The binder covers a largely helical face of a phage tail tube assembly chaperone from Limosilactobacillus, along with neighboring loops and the target's charged C-terminal stretch. The sequence shown may be only one domain of the protein. Every structure and outcome here is a computational prediction, and none comes from an assay.

Target sequence: MEIYVKLFDKKFNVNVTNKVFRETMLAQKAFAEMNNTAGKSDAEIFDTSIAANKQAVNYLKDTLKLTKKQTDALDNMDFDETMSTANYVCYRAMGMSDEQIEAEKEKVAEDPKK

Starting antibody Fv: VH: QVQLQQSGAEVKKPGESLKISCEASGYFSTNLYIGWVRQMPGKGLEWMGIININKGKTRYSPPFQGQVTITADRSITTAYLEWSSLKASDTAMYYCARAQVLFSNVSFDPWGQGTLVTVSS VL: DIQMTQSPDSLAVSLGERATINCESSQTLRLGRMPFDYLAWYQQKPGQPPKLLISWGDLRQSGVPDRFSGSGSGTSFTLTISSLQAEDVAVYYCQQSLSGVVTFGQGTRLEIK

Predicted structure:
Amino acid sequence: MEIYVKLFDKKFNVNVTNKVFRETMLAQKAFAEMNNTAGKSDAEIFDTSIAANKQAVNYLKDTLKLTKKQTDALDNMDFDETMSTANYVCYRAMGMSDEQIEAEKEKVAEDPKK
Amino acid sequence: QVQLQQSGAEVKKPGESLKISCEASGYFSTNLYIGWVRQMPGKGLEWMGIININKGKTRYSPPFQGQVTITADRSITTAYLEWSSLKASDTAMYYCARAQVLFSNVSFDPWGQGTLVTVSS
Amino acid sequence: DIQMTQSPDSLAVSLGERATINCESSQTLRLGRMPFDYLAWYQQKPGQPPKLLISWGDLRQSGVPDRFSGSGSGTSFTLTISSLQAEDVAVYYCQQSLSGVVTFGQGTRLEIK
């Protein structure tokens, strides 16, 4: 499928293989763990956030087939925008359309459109 | 660690206005979501609505749409719940809670200590 | 609109025994191929605010004892307490968020027998 990724201002061709689907599920699990902060020390929260960011970067690299230049550029990009981009690619890989994604964001008091 | 501090208990008469507060501290997220939940005496939990404090965007549960106003002050990370004209049936415990949001899934942790609102004729 | 029905309304369980609380939704709580159910479990002890126990159907929250577990999928979910402790006396609520309107079950009161 073809996906426009705002972070890179480019369209990418994504082939949703069984590997991509498994990596999508693992990324979503890591992002869920980042939200699970009750009873954790600050150090544990940092470790969980670092792990989730590494998972997001690797997921984007593998799924979008990023060049070395594009992968290296992620180190200089905003953390929250990187995580949001990884989530967006996850949702598209799971078969959601852009319209479906925007509808789901509206449910949680997100601005569906700029 | 996130903490939520609610304003104190209120005793009001029908027809009076009221604005109660929920101040968040210790958060590290770029998006802070606060939900409001009503618990009538001896009853269960009722979700009233949610606000994204950073963006000011709100969404209400249908029974509460037009019955209350949820607002926020981003500069002090505080959410508000407001009635323009209280009714005796508004007597309840009101909780604020931070929403953990991933995509469109919402769960609430932590919760404020609650604000008891008593509206007596 | 998704209805959440808990059973039983109340139960009494002896210390150290297993407690089981059921929650049924009127519709599936799984969005497409997402790996999680849009279901959470809460504990409310007398005079206290609710506390999140389980999110995503079965993800136990940090600081929640191992004796608490969530299971089930689709429309049928279970909260299990494997060895009841005195401090587990509370009302338990399930909660869905899939419909865009958060809905809680009516609650289940758990007491020591």

Residues are numbered sequentially along each chain rather than by an antibody convention. Binder residues carry the label VH or VL, and unlabelled residues belong to the target. Each mutant is made from, and compared with, the parent, meaning the best design so far.

Problem: What does VH N52S/L102M/F103V, with one mutation in CDR-H2 and two in CDR-H3, do to the starting design?

Solution: It gives a large predicted loss, and the parent stays. In the parent, VH Leu102 rests on Phe31 and Ala32, while VH Phe103 nestles among Tyr91, Met96, Ile101 and Glu104. VH Asn52 only grazes Ala109 and Glu110. The mutant cannot be placed reliably, so its contacts are unknown. Valine may be too small for the largely hydrophobic site of VH Phe103, though the other mutations could share the blame.

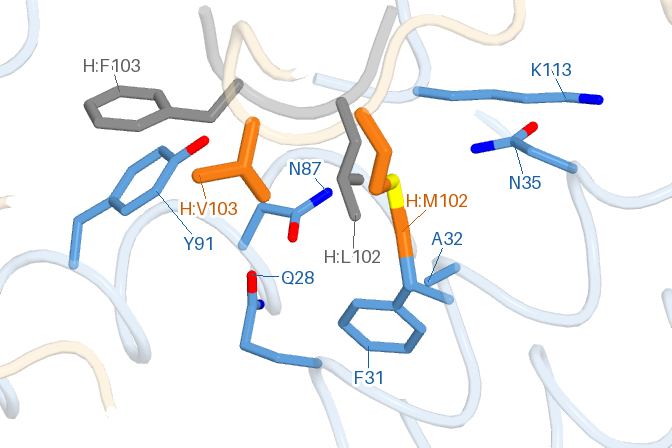
VH F103V and L102M are shown near Phe31, Ala32 and Tyr91, with old side chains gray, new ones orange and target residues blue. Each close-up shows one of several predicted models, with close polar atoms joined by dashes; the text goes by what most predictions agree on, which may be fewer bonds.

Problem: How does VH T30R/L102H, spanning CDR-H1 and CDR-H3, compare with the parent?

Solution: It outperforms the parent in silico, and both mutations are carried forward. VH Thr30 hydrogen-bonds to Asp80, whereas arginine forms a salt bridge there. VH His102 keeps the leucine's packing on Phe31 and Ala32 and adds hydrogen bonds to Gln28 and Asn35. A ring with polar nitrogens plausibly suits a greasy patch bordered by amides, although either mutation could supply the gain. Elsewhere, VH Lys57 gains a hydrogen bond to the Glu110 backbone, and VH Arg59 loses one to the Lys107 backbone.

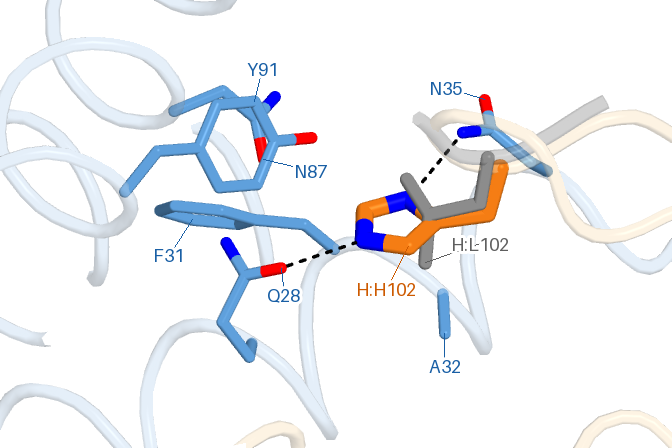
VH L102H is shown with Gln28, Phe31, Ala32 and Asn35.

Problem: What follows from VL L98Q/S99Y in CDR-L3?

Solution: The pair is predicted to be strongly deleterious and is dropped. VL Leu98 hydrogen-bonds to Lys107 through its own backbone, and VL Ser99 hardly reaches that residue. No dependable binding mode emerges for the mutant. Since glutamine could make the same backbone bond, the known contacts do not explain the loss.

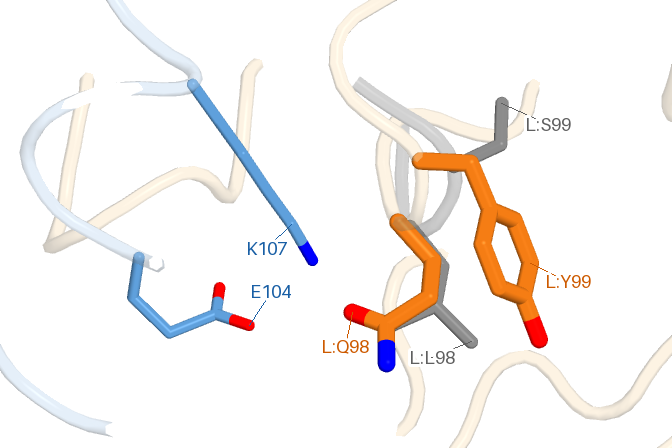
VL L98Q and S99Y are shown with Glu104 and Lys107.

Problem: What happens with VH K57W/F103W, which puts tryptophans into CDR-H2 and CDR-H3?

Solution: Binding is predicted to weaken greatly, so the parent is kept. VH Trp57 lies against Ala109, Glu110 and Asp111, but lacks the lysine's charge and its bond to the Glu110 backbone. VH Trp103 retains Tyr91, Met96 and Glu104 while losing Ile101. Nearby, VH Tyr33 gives up its hydrogen bond to Glu110. New packing on Val108 and a backbone bond from VH Thr58 to Glu110 apparently fail to compensate.

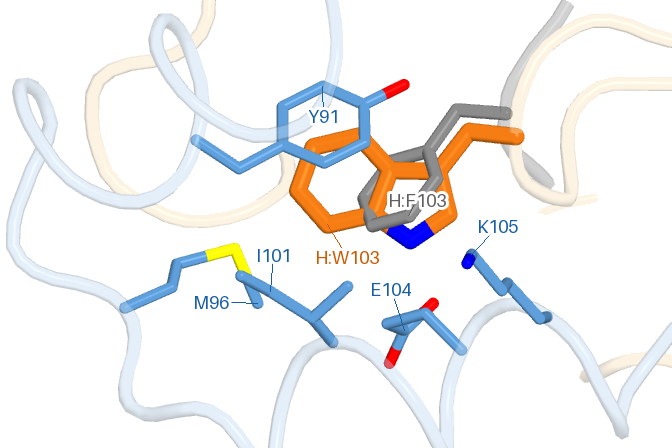
VH F103W is shown with Tyr91, Met96, Ile101, Glu104 and Lys105.

Problem: How does VH K55Y with VL L59F, one mutation in the second CDR of each chain, fare?

Solution: The combination is computed to be favorable and becomes the parent. VH Lys55, which pairs with Glu110 in the starting design, by now sits close to the like charge of Lys114. Tyrosine removes that likely repulsion, and both packs on and hydrogen-bonds to Asp111. VL Phe59, like the leucine, merely brushes Glu33 and Asn36, so the tyrosine is the likelier contributor, though it is not tested alone.

Around it, VH Asn52 now bonds to the Ala109 backbone and VH Arg59 regains the Lys107 backbone. VH Lys57 trades its Glu110 bond for a salt bridge with Glu106.

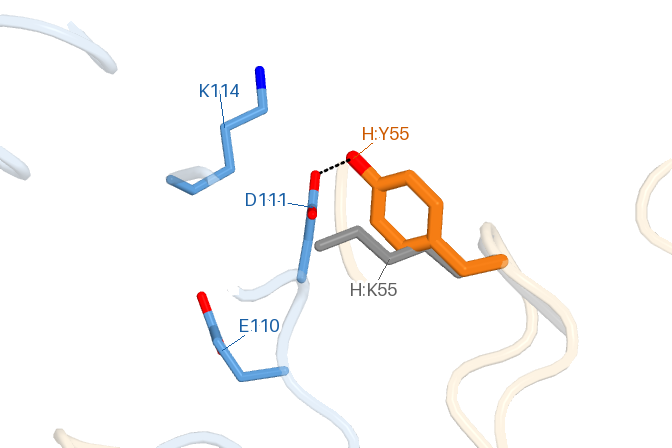
VH K55Y is shown with Glu110, Asp111 and Lys114.

Problem: What is the effect of VH K57L/R59I in CDR-H2?

Solution: This mutant underperforms badly in silico and is set aside. The parent's VH Lys57 pairs with Glu106 and rests on Ala109, while VH Arg59 donates hydrogen bonds to the backbone of Glu106 and Lys107. The mutant's position on the target is uncertain. Aliphatic side chains can form neither kind of polar link, which probably leaves this stretch poorly held.

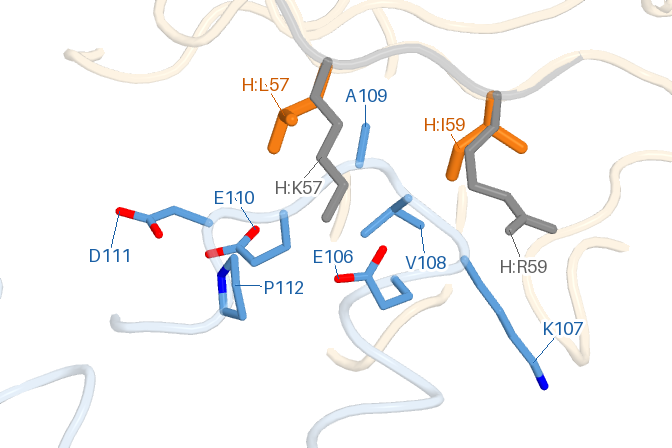
VH R59I and K57L are overlaid on the parent's pose beside the target segment from Glu106 to Pro112.

Problem: And what of VH K57G/S104N, in CDR-H2 and CDR-H3?

Solution: A large loss is predicted, and neither mutation is retained. Glycine has no side chain to reach Glu106 or cover Ala109. VH Ser104 hydrogen-bonds to Glu104 and tucks against it and Lys107, a spot where asparagine may be too big. These remain inferences, because the mutant yields no trustworthy complex.

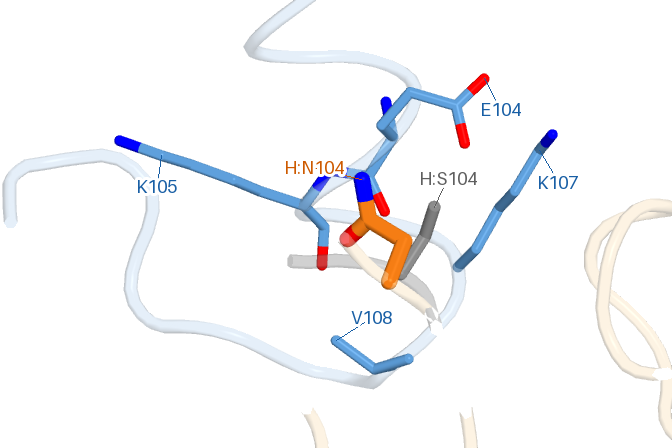
VH S104N is overlaid on the parent's pose with Glu104, Lys105, Lys107 and Val108.

Problem: Where does VH Y55F/F103W/D109E, across CDR-H2 and CDR-H3, stand against the parent?

Solution: It is computed to be highly unfavorable, leaving the parent in place. VH Phe55 still leans on Asp111 but has no hydroxyl to bond with it. VH Trp103 keeps Tyr91 and Ile101, exchanging Met96 and Glu104 for Lys105. VH Glu109 touches Ala38 just as the aspartate does. The bond from VH Tyr33 to Glu110 disappears, and several VL contacts shift. Both mutants with VH Trp103 lose part of the phenylalanine's packing, suggesting that the larger ring fits less well, though neither isolates it.

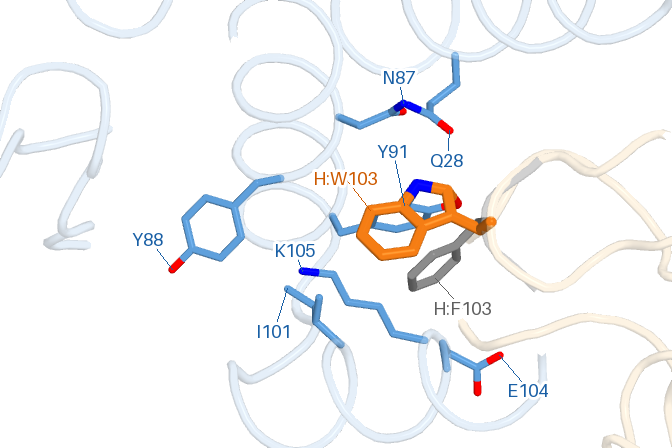
VH F103W is shown with Tyr91, Ile101, Glu104 and Lys105.

Problem: What comes of VH K57D/V101T/S104W, again in CDR-H2 and CDR-H3?

Solution: These mutations are predicted to weaken binding severely and are discarded. With no credible arrangement of the mutant to inspect, we reason from the parent. Aspartate would put a negative charge where VH Lys57 pairs with Glu106. Threonine would bring a hydroxyl to the nonpolar contact between VH Val101 and Val108. Tryptophan could crowd the space where VH Ser104 bonds to Glu104.

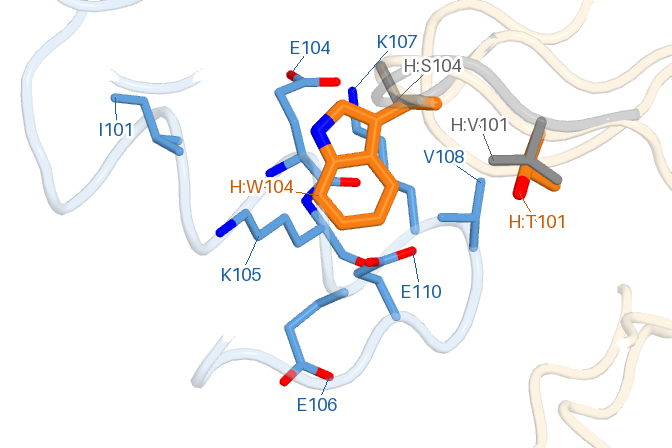
VH S104W and V101T are overlaid on the parent's pose near Glu104, Lys107 and Val108.

Problem: How does the interface respond to VH Y55K/Q100A/H102W, in the same two loops?

Solution: The result is a steep predicted loss, and the parent stands. VH Lys55 scarcely meets Asp111, the tyrosine's partner. VH Ala100 forfeits the glutamine's hydrogen bonds to Asn36 and to the backbone of Thr37 and Ala38. VH Trp102 spreads over Gln28, Phe31, Ala32, Asn35 and Asn87, but without the histidine's hydrogen bonds. The links from VH Asn52 to Ala109 and VH Lys57 to Glu106 also vanish. Broader packing seems a poor exchange for so much polar pairing.

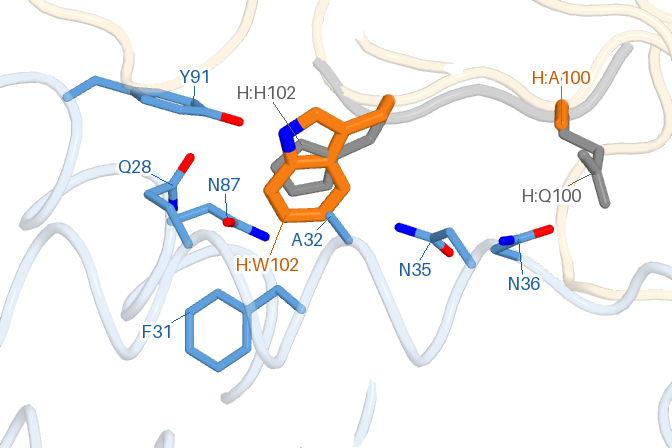
VH H102W and Q100A are shown with Gln28, Phe31, Ala32, Asn35 and Asn36.

Problem: What does VH R30P with VL R33L/P35I do to the first CDR of each chain?

Solution: The mutant falls far behind in silico and is not carried forward. Proline cannot reproduce the salt bridge from VH Arg30 to Asp80. In the parent, VL Arg33 lies on Phe21 and Met94, and VL Pro35 on Met25, Gln28 and Lys29. How the mutant sits is unresolved, but adding one proline and removing another could reshape both loops.

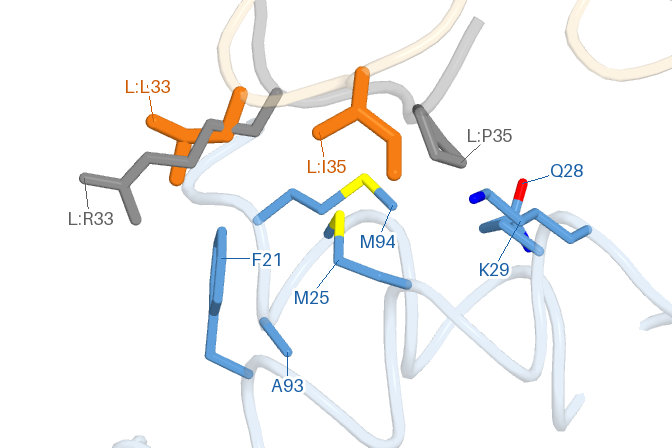
VL P35I and R33L are overlaid on the parent's pose with Phe21, Met25, Gln28, Lys29 and Met94.

Problem: What is the outcome of VH Q100G/V101G in CDR-H3?

Solution: It is predicted to be highly deleterious, so the parent continues. VH Gln100 bonds to the loop from Asn36 to Ala38, and VH Val101 rests on Val108, so these neighbors join separate parts of the target. The mutant adopts no convincing pose. Adjacent glycines remove both side chains and probably loosen CDR-H3 as well.

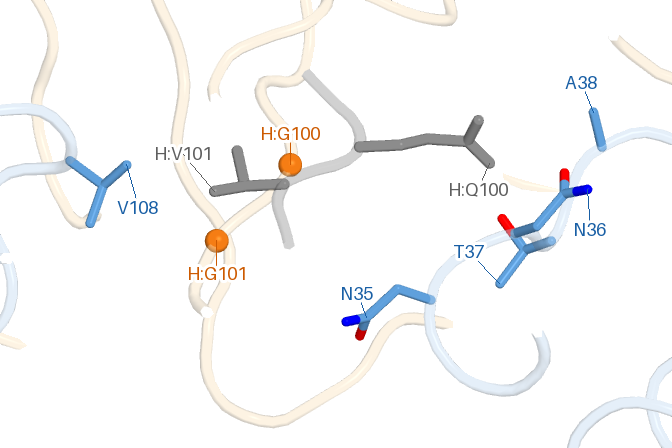
VH Q100G and V101G are shown with Asn35, Asn36, Thr37, Ala38 and Val108.

Problem: How does VH N31K with VL S55V/Q61T, in CDR-H1, the VL framework and CDR-L2 respectively, perform?

Solution: It is predicted to strengthen binding and becomes the parent. VH Asn31 only skims Glu110, whereas the longer, positive lysine forms a salt bridge with it. VL Val55, like the serine, has little contact with Asn36. VL Thr61 stays on Ala38 but lacks the glutamine's hydrogen bond to Asn36, while VH Gln100 gains one to Thr37. The salt bridge is the most obvious explanation, although the three mutations are not separated.

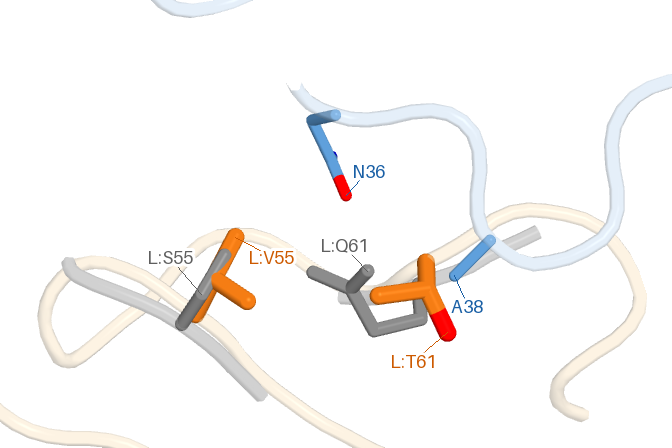
VL Q61T and S55V are shown with Asn36 and Ala38.

Problem: What happens when VH H102L and VL T61Q restore starting residues in CDR-H3 and CDR-L2?

Solution: The reversion is computed to be very unfavorable and is rejected. VH Leu102 touches only Ala32, losing Phe31 and the histidine's bonds to Gln28 and Asn35. VL Gln61 lies against Asn36 instead of Ala38. VH Gln100 also loses its bond to Asn36, and VH Gln1 its bonds to the backbone of Thr37 and Lys40. This supports the value of the histidine, though the VL mutation may contribute.

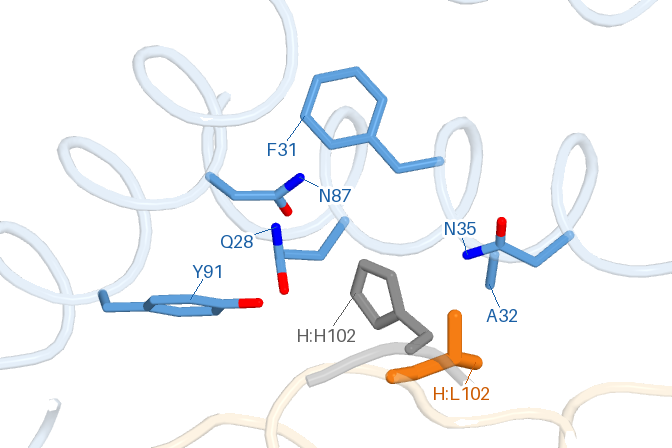
VH H102L is shown with Gln28, Phe31, Ala32 and Asn35.

The best design overall carries VH T30R/N31K/K55Y/L102H and VL S55V/L59F/Q61T. It far outperforms the starting design in silico, and its interface is modelled with confidence.

Final sequence: VH: QVQLQQSGAEVKKPGESLKISCEASGYFSRKLYIGWVRQMPGKGLEWMGIININYGKTRYSPPFQGQVTITADRSITTAYLEWSSLKASDTAMYYCARAQVHFSNVSFDPWGQGTLVTVSS VL: DIQMTQSPDSLAVSLGERATINCESSQTLRLGRMPFDYLAWYQQKPGQPPKLLIVWGDFRTSGVPDRFSGSGSGTSFTLTISSLQAEDVAVYYCQQSLSGVVTFGQGTRLEIK

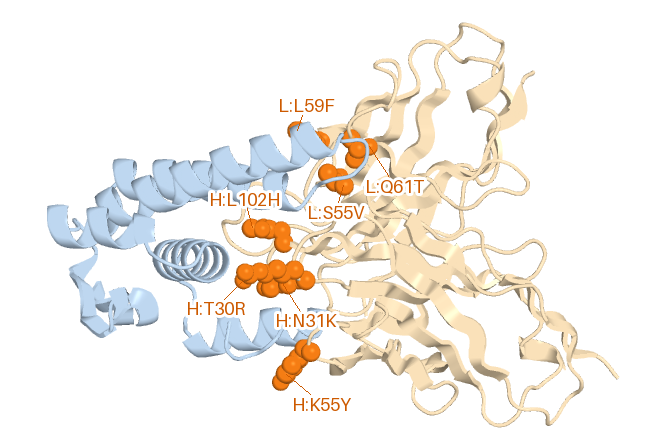
The whole final complex is shown with the target pale blue, the binder pale orange and side chains that differ from the start as orange spheres.

What, then, does this target want? Since the mutations always come in groups, each preference is an inference. The predictions favor positive side chains facing its acids: VH Arg30 at Asp80, VH Lys31 at Glu110 and VH Lys57 at Glu106. They also favor hydrogen-bonding residues along the C-terminal stretch, namely VH Tyr33, Asn52 and Arg59, with a neutral aromatic, VH Tyr55, against Asp111 and Pro112.

In CDR-H3, they favor VH Gln100 bonding to the Asn36 loop, nonpolar VH Val101 on Val108, and VH His102 combining packing with bonds to Gln28 and Asn35. VH Phe103 suits the site lined by Tyr91, Met96 and Ile101, and small, polar VH Ser104 suits Glu104. VL Arg33, Met34, Pro35 and Phe36 supply packing along the helix from Phe21 to Ala32.

The predictions disfavor stripping the charges from CDR-H2 positions VH 57 and 59, resizing VH Phe103, enlarging VH Ser104, putting glycines at VH 100 and 101, and trading hydrogen bonds for hydrophobic bulk.